# Fitting a nanobody to a Variovorax protein

An arginine juts from one strand of the target, just past a small loop of glycine and alanine, offering a positive charge beside a stretch with hardly any side chain. It belongs to a carboxypeptidase regulatory-like domain-containing protein from Variovorax, and the binder was a 113-residue nanobody.

Target sequence, possibly one domain of the protein: MSSVQAFIISKNLRRALLVCACAAGAFGAQAQSAMPQWKGEGAVRYVCGGIGSDESNAIRAAMKDHPLALLFARADGAYLADVQVDIKGADGAPSLTWRASGPVCLVDIPAGRYTISATTTGGDAKSQSVTVGGGSKTASFRF

Starting nanobody: DVQLVESGGGLVQPGGSLRLSCAASESISSILMSAWYRQGPGEQRELVAVIFADGETDYADSVKGRFTISRDNAKNMVYLLMSNLRPEDTAVYYCNRNSGGPWGQGTQVTVSS

Structure prediction before any mutation:
């Protein structure tokens, strides 16, 4: 009984704090100085975690604030870098290709339907169909 | 369920201006990006303008310098200001936001000489 009551109160307080944090998050671009520089062309921007764990941790912390995140790992859970990424938009949505410098990428891309292909340096390839919209989405690729 | 409604289209002469609006039926808890698309008669839908979460913008080459995307987060609105309109801008215009759901009905813009 009391644990359920405490949980409900905590959820309401967290939602209120998240609203304030969203405002602070926009101003907190200075606090994201550990983030790598955004790259991309036109309507698509991305940032991927580098070799250091500080960059990867910063990117993971920001995943909920971006429409799409990509994650690359082997079946045993080891994270992969240097994955070749190809995003193709349907129905007029944009497209872009890049090499992911780290295992996690944030992708700012308009809402729409996309086919995302990921190819490792070893030549293993996976594809997923992803609908971007309705908040943030994570697409995980396991090789 | 959040509904998106495009408005502000109409008939305009070449060189004229229009402002399109994209309204949501209720507050969206997260607005990551917004975009305007258009589809002319017999054409594929094309991306026209985007505004990123940090406020940066980008445009299709065909509209750069003539169109401006903007937003008002307090009013939950996105706009497309279209200036120096050309007959080639004739299309149905659609907004798309990180609210999910299918394409709306759009708003018709007709530029006739």
């Amino acid at each position: 009984m009391s644990s359920v009551q405490a949980f409900i109160i905590s959820k309401n307080l967290r939602r209120a704090l998240l609203v304030c944090a969203c405002a602070a998050g926009a101003f907190g671009a200075q606090a994201q100085s550990a983030m790598p520089q955004w790259k991309g062309e036109g309507a698509v921007r991305y940032v991927c975690g580098g070799i250091g764990s500080d960059e990867s941790n910063a990117i993971r912390a920001a995943m909920k604030d971006h429409p799409l995140a990509l994650l690359f790992a082997r079946a045993d859970g080891a994270y992969l870098a240097d994955v070749q990424v190809d995003i193709k938009g349907a129905d007029g949505a944009p497209s872009l290709t890049w090499r992911a410098s780290g295992p996690v990428c944030l992708v700012d891309i308009p809402a729409g339907r996309y086919t995302i292909s990921a190819t490792t340096t070893g030549g293993d390839a996976k594809s997923q169909s992803v609908t971007v919209g309705g908040g943030s989405k994570t697409a995980s690729f396991r090789f | 369920d959040v509904q998106l409604v495009e408005s502000g289209g109409g008939l305009v002469q070449p060189g004229g201006s229009l402002r399109l609006s994209c309204a949501a039926s209720e507050s969206i808890s997260s607005i990551l990006m917004s975009a305007w698309y258009r589809q002319g008669p017999g054409e594929q839908r094309e991306l026209v303008a985007v505004i990123f979460a940090d406020g940066e913008t980008d445009y299709a080459d065909s509209v750069k310098g003539r169109f401006t995307i903007s937003r008002d987060n307090a009013k939950n609105m996105v706009y497309l200001l279209m200036s120096n309109l050309r007959p080639e801008d004739t299309a149905v215009y659609y907004c798309n936001r990180n609210s999910g759901g299918p394409w709306g009905q759009g708003t018709q813009v007709t530029v006739s000489s």

All structures and binding outcomes here were computed, and none was tested by experiment. Residues are numbered sequentially along each chain, without an antibody numbering scheme.

That arginine, target Arg45, began in a salt bridge with binder Asp54 in CDR2. The binder's own Arg45, in the framework, paired with target Asp91, while CDR1 lay against target Pro67.

## CDR2 and the Glu41 to Val44 loop

Carrying p.Phe52Ser and p.Asp58Ser, both in CDR2, the complex was predicted to be more stable than the starting one. Binder Phe52 had covered target Ala43, Arg45 and Asp108, whereas serine only grazed Ala43. Binder Asp58 had rested on target Gly42, and its replacement hydrogen bonded to the backbone of Glu41 and Ala43. A small, neutral hydroxyl may suit this acidic loop better than a carboxylate, though the two mutations were not tested separately. This mutant became the current lead.

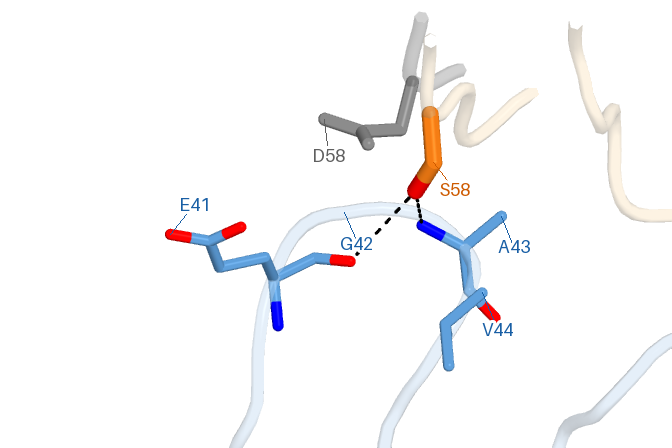
Binder p.Asp58Ser beside target Glu41 to Val44, with the old side chain gray, the new one orange and target residues blue. Only one of the repeated predictions is pictured each time, with dashes for its possible hydrogen bonds; only those that persist from model to model count as bonds in the text.

## The patch around Pro67 and Pro110

The predicted outcome of p.Met33Leu in CDR1 and p.Ser99Ile in CDR3 was an improvement. Binder Leu33 gave up methionine's contact with target Ala43 but stayed against Pro67, Asp108, Ile109 and Pro110. Leucine is less flexible and may settle more readily on this largely nonpolar patch. Binder Ile99 only brushed target Ala111, Gly133 and Gly134, where serine had brushed Gly133. Elsewhere, binder Lys64 gained a salt bridge to target Glu41. Both mutations were carried forward into the current lead.

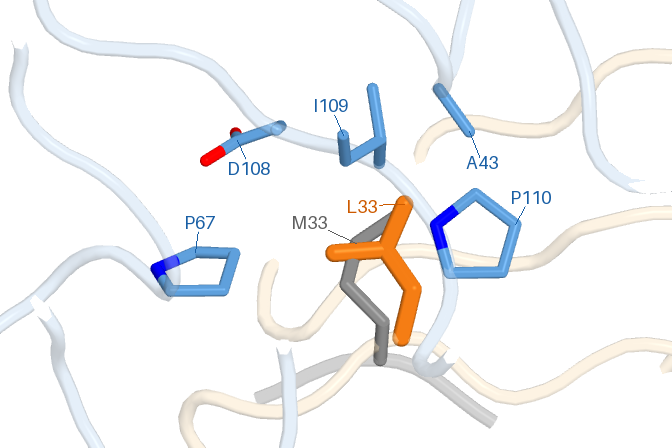
Binder p.Met33Leu with target Ala43, Pro67 and Asp108 to Pro110.

Swapping in p.Leu33His and CDR2's p.Thr57Asn gave a much weaker predicted binder. No reliable pose emerged, so the new contacts were unknown. Histidine may have been too polar for leucine's patch, or asparagine may have disturbed the backbone hydrogen bond between binder Thr57 and target Ala43.

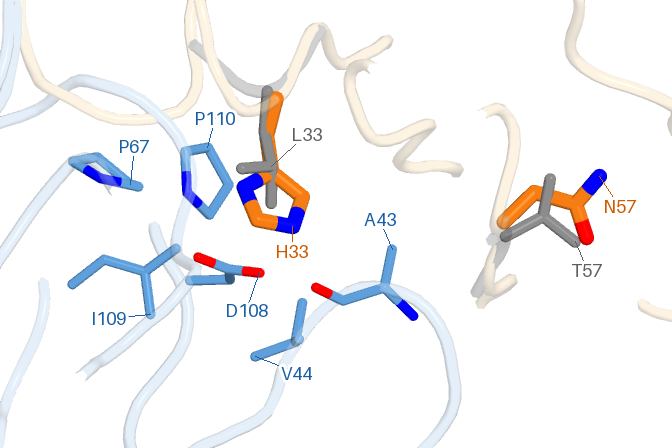
Binder p.Leu33His and p.Thr57Asn, laid onto the lead's pose, near target Ala43, Pro67 and Pro110.

## Both sides of Ala43

With p.Ser58Glu and p.Ile99Val, the binder was predicted to hold the target far less firmly, and it could not be placed with confidence. In the lead, binder Ser58 hydrogen bonded to the backbone of target Glu41, Ala43 and Val44. A long acidic side chain there seemed a likelier problem than trimming the lightly engaged Ile99.

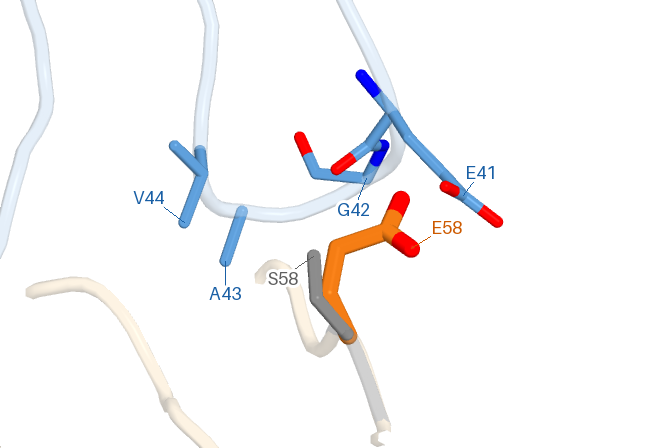
Binder p.Ser58Glu, laid onto the lead's pose, beside target Glu41 to Val44.

Carrying p.Leu33Ile and CDR2's p.Glu56Lys, the modelled complex appeared far less stable than the lead. Its pose was uncertain. Isoleucine moved the branch point of the side chain facing the target's prolines. Binder Glu56 had lain against target Ala43, and lysine reversed its charge not far from target Arg45. Either could have contributed.

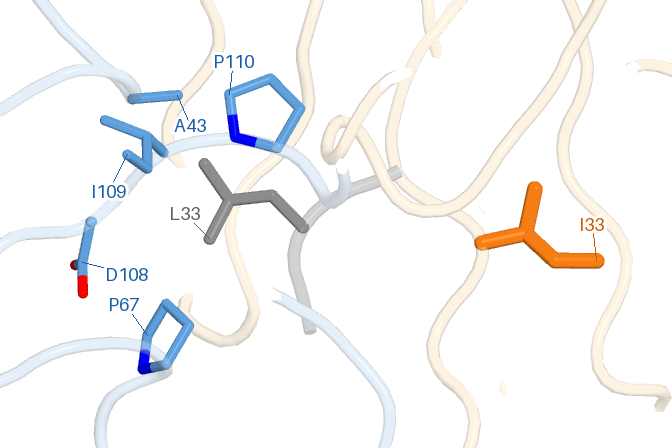
Binder p.Leu33Ile, laid onto the lead's pose, near target Ala43, Pro67 and Asp108 to Pro110.

For p.Ile31Arg in CDR1 together with p.Ser58Asn, the computed outcome was a large loss. Binder Arg31 kept isoleucine's contact with target Asp65 and added a salt bridge, while Asn58 retained serine's backbone hydrogen bonds and packed against the loop. However, binder Lys64 lost target Glu41, Val50 lost Val44, and Tyr37 lost Ala93. The local contacts did not explain the drop, and a new salt bridge was no guarantee of a better interface.

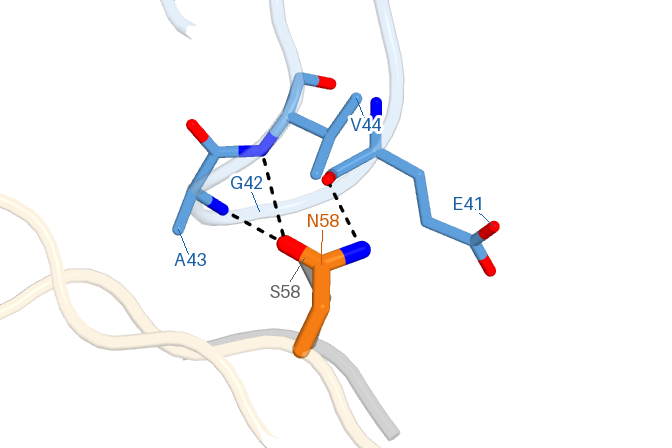
Binder p.Ser58Asn beside target Glu41 to Val44.

Swapping in p.Leu33Phe and p.Glu56Gly left the binder much weaker by prediction, with no dependable pose. The aromatic ring may have crowded the patch that leucine fitted, while glycine removed the side chain that had met target Ala43 and could have loosened CDR2.

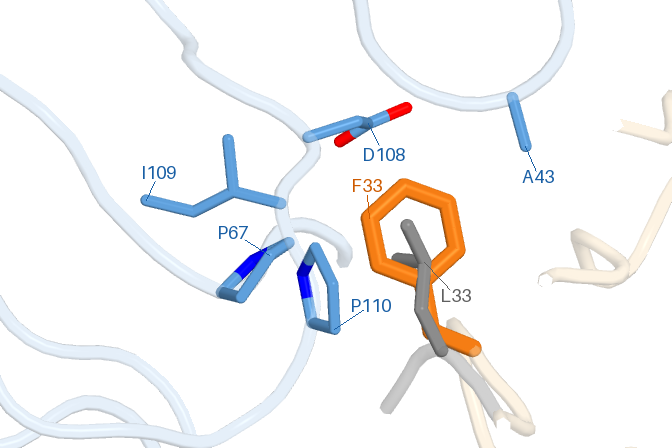
Binder p.Leu33Phe near target Ala43, Pro67 and Asp108 to Pro110.

## Where CDR2 meets Val44 and Arg45

With p.Val50Gln and p.Thr57Glu, both in CDR2, the expected hold on the target was far looser. Binder Val50 had nestled against target Ala43 and Val44, next to Thr57's backbone hydrogen bond. A longer polar side chain and an added charge could each have upset that close approach, but the model gave no trustworthy arrangement to inspect.

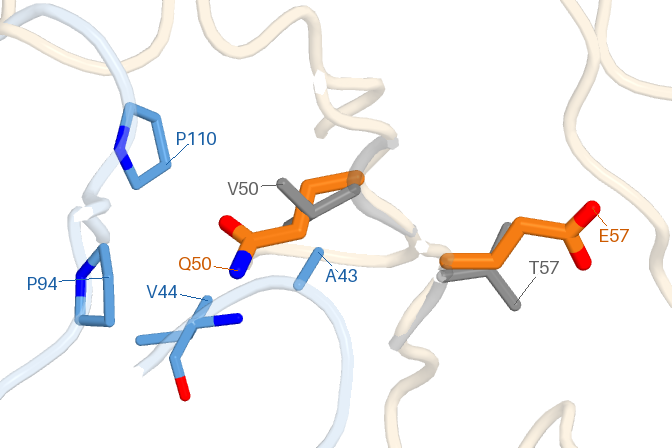
Binder p.Val50Gln and p.Thr57Glu, laid onto the lead's pose, near target Ala43, Val44, Pro94 and Pro110.

Carrying p.Leu32Tyr in CDR1 and p.Val50Tyr, the complex was computed to be far less stable. Again the placement was unresolved. Binder Leu32 had only skimmed target Pro67, whereas Val50 sat directly against the target's loop, where a tyrosine ring may not have had room.

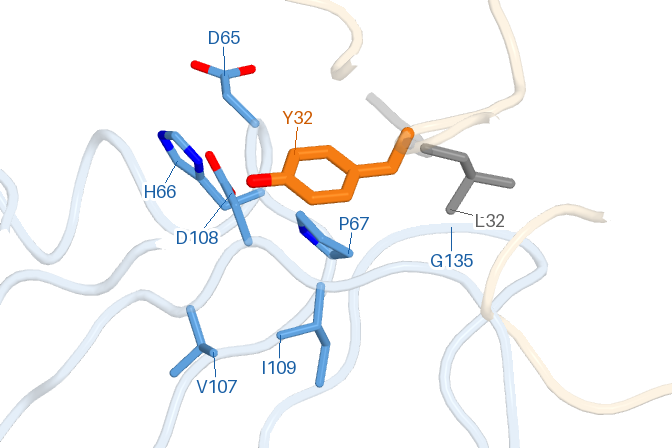
Binder p.Leu32Tyr, laid onto the lead's pose, near target Asp65 to Pro67 and Val107 to Ile109.

The predicted effect of p.Ser52Tyr and CDR3's p.Asn96Gln on engagement was a loss. Where binder Ser52 had packed on target Ala43, tyrosine hydrogen bonded to its backbone and reached Arg45 and Asp108. Binder Gln96 kept asparagine's hydrogen bond to the backbone of target Ala111 and added packing there. Meanwhile, binder Tyr37 lost target Gly92 and Ala93, and Val50 lost Val44. The larger side chains may have gained their contacts by shifting the rest of the interface.

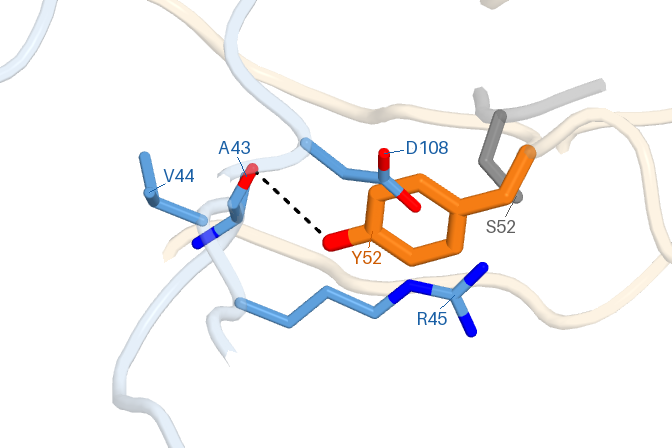
Binder p.Ser52Tyr with target Ala43, Val44, Arg45 and Asp108.

Swapping in p.Val50Ile and p.Asp54Thr produced a far weaker binder in the prediction. Binder Ile50 touched target Asp108 in place of Ala43 and Val44. Thr54 made no lasting contact, and binder Glu56 took over Asp54's salt bridge to target Arg45. That substitute came with losses along the loop, including binder Ser58's hydrogen bond to Val44 and Lys64's bridge to Glu41, suggesting that CDR2 had slipped.

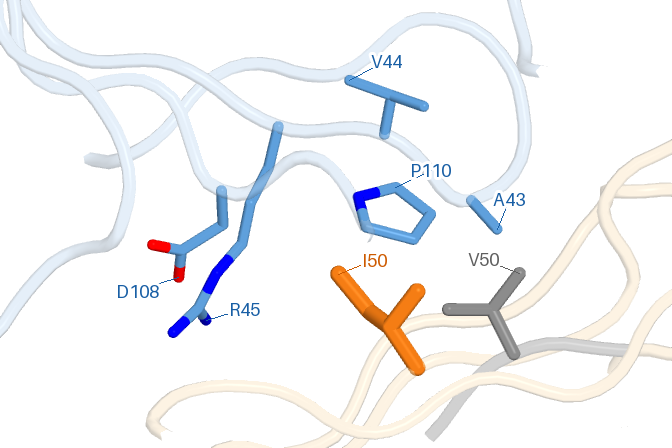
Binder p.Val50Ile among target Ala43 to Arg45, Asp108 and Pro110.

## Glu41, Ala111 and the surface between

With p.Ser58Asp and p.Asn96Lys, the modelled binder held the target less firmly. The restored aspartate hydrogen bonded to target Ala43 and Val44 but not Glu41, which also lost its salt bridge to binder Lys64. Repulsion between the two acids was one possible cause. Binder Lys96 found no steady partner to replace asparagine's hydrogen bond with target Ala111.

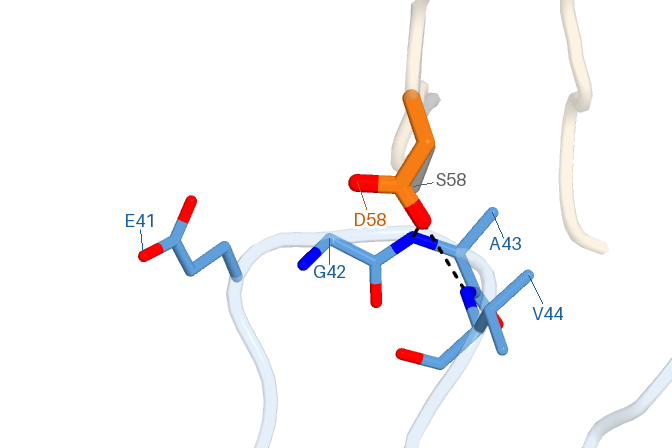
Binder p.Ser58Asp beside target Glu41 to Val44.

Carrying p.Leu33Phe and p.Ser58Glu, the predicted complex looked much less stable than the lead. The binder docked differently. Its Phe33 lay on target Ala43 and Pro110, away from leucine's contacts with Pro67, Asp108 and Ile109, and Glu58 left serine's loop to graze target Gly92. Both side chains were plausibly too large for the original fit.

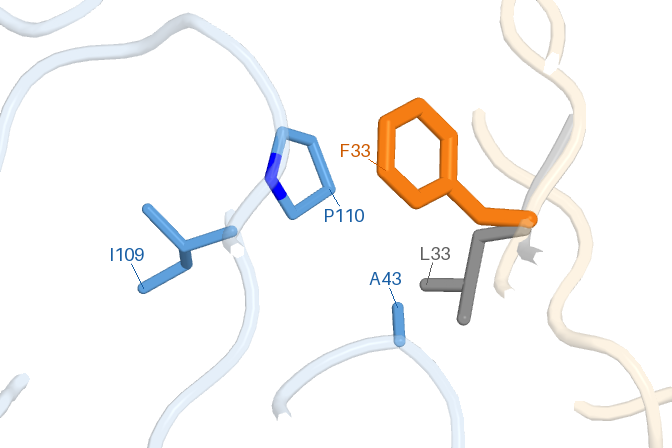
Binder p.Leu33Phe in superimposed models, with target Ala43, Ile109 and Pro110.

The outcome computed for p.Leu33Asn and CDR2's p.Ile51Phe was a large loss. The pose changed, with binder Asn33 leaving the proline patch to hydrogen bond with target Thr121 and the backbone of Ala81, and to pack on Asp82. Binder Ile51 had only grazed target Ala43, and phenylalanine made no steady contact. Losing a nonpolar anchor at position 33 may have let the binder wander.

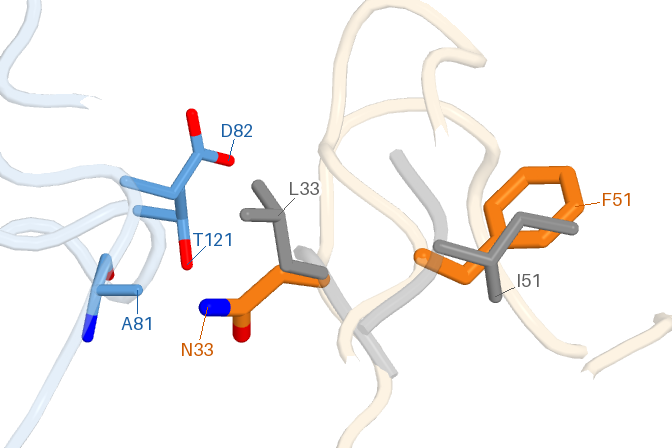
Binder p.Leu33Asn and p.Ile51Phe in superimposed models, with target Ala81, Asp82 and Thr121.

Swapping in p.Ile31Leu and p.Leu33Ile gave a weaker predicted binder. Binder Ile33 touched the same target residues as leucine had, but Leu31 left target Asp65 and only brushed Gly134. That lost contact was the visible cost, although a subtler misfit at position 33 could not be excluded.

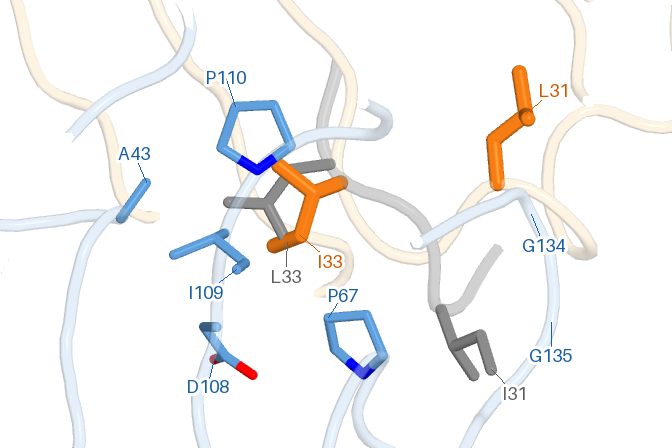
Binder p.Ile31Leu and p.Leu33Ile near target Pro67, Asp108 to Pro110, Gly134 and Gly135.

With p.Ile51Leu and p.Ser52Lys, the binder was expected to grip far less firmly. It adopted another pose, in which both positions lost target Ala43. Binder Leu51 had no stable contact, and Lys52 lay against target Asp54. A long positive side chain may have been hard to accommodate near target Arg45.

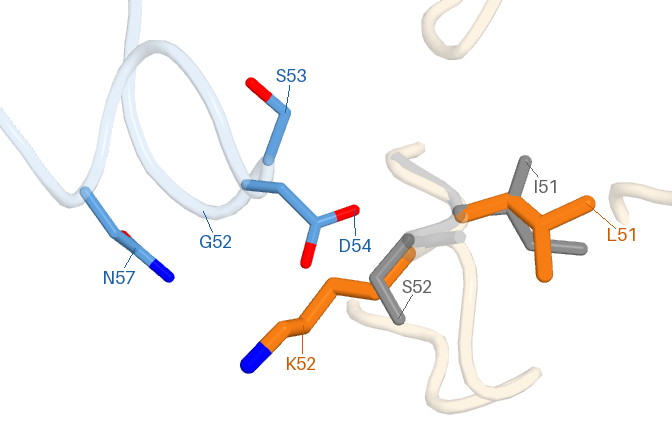
Binder p.Ile51Leu and p.Ser52Lys in superimposed models, with target Gly52, Ser53, Asp54 and Asn57.

## What this target wants

The best design was the second mutant, carrying p.Met33Leu, p.Phe52Ser, p.Asp58Ser and p.Ser99Ile. Its interface was modelled with confidence, and its predicted binding was far better than the starting nanobody's.

Final nanobody: DVQLVESGGGLVQPGGSLRLSCAASESISSILLSAWYRQGPGEQRELVAVISADGETSYADSVKGRFTISRDNAKNMVYLLMSNLRPEDTAVYYCNRNIGGPWGQGTQVTVSS

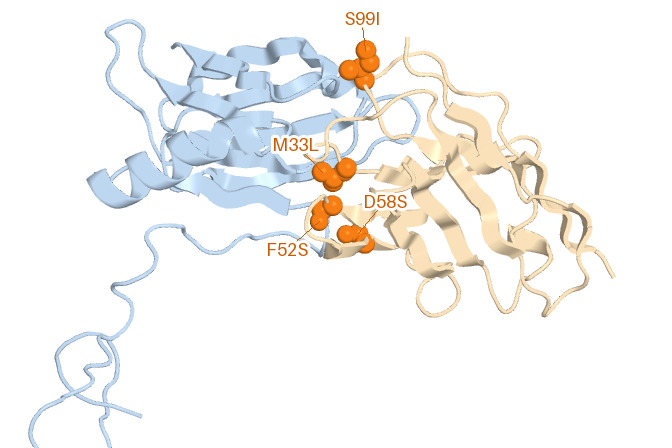
The final complex, with the target pale blue, the binder pale orange and side chains that differ from the start as orange spheres.

Because mutations always came in pairs, preferences at single positions remain inferences. The predictions favor leucine at binder position 33, against target Pro67 and Asp108 to Pro110, with Ile31 beside target Asp65. Along the target's Glu41 to Val44 loop, they favor compact binder residues: Val50 and Ser52 for packing, Thr57 for a backbone pairing, and Ser58 for hydrogen bonds to the target's backbone.

Around that core, the favored design paired binder Asp54 with target Arg45, binder Lys64 with target Glu41, and binder Arg45 with target Asp91, while binder Asn96 bonded to the backbone of target Ala111. The predictions argue against polar or aromatic residues at binder position 33, larger ones at 50 and 52, and acids at 58. Above all, they favor keeping the close fit along the loop over adding contacts that disturb it.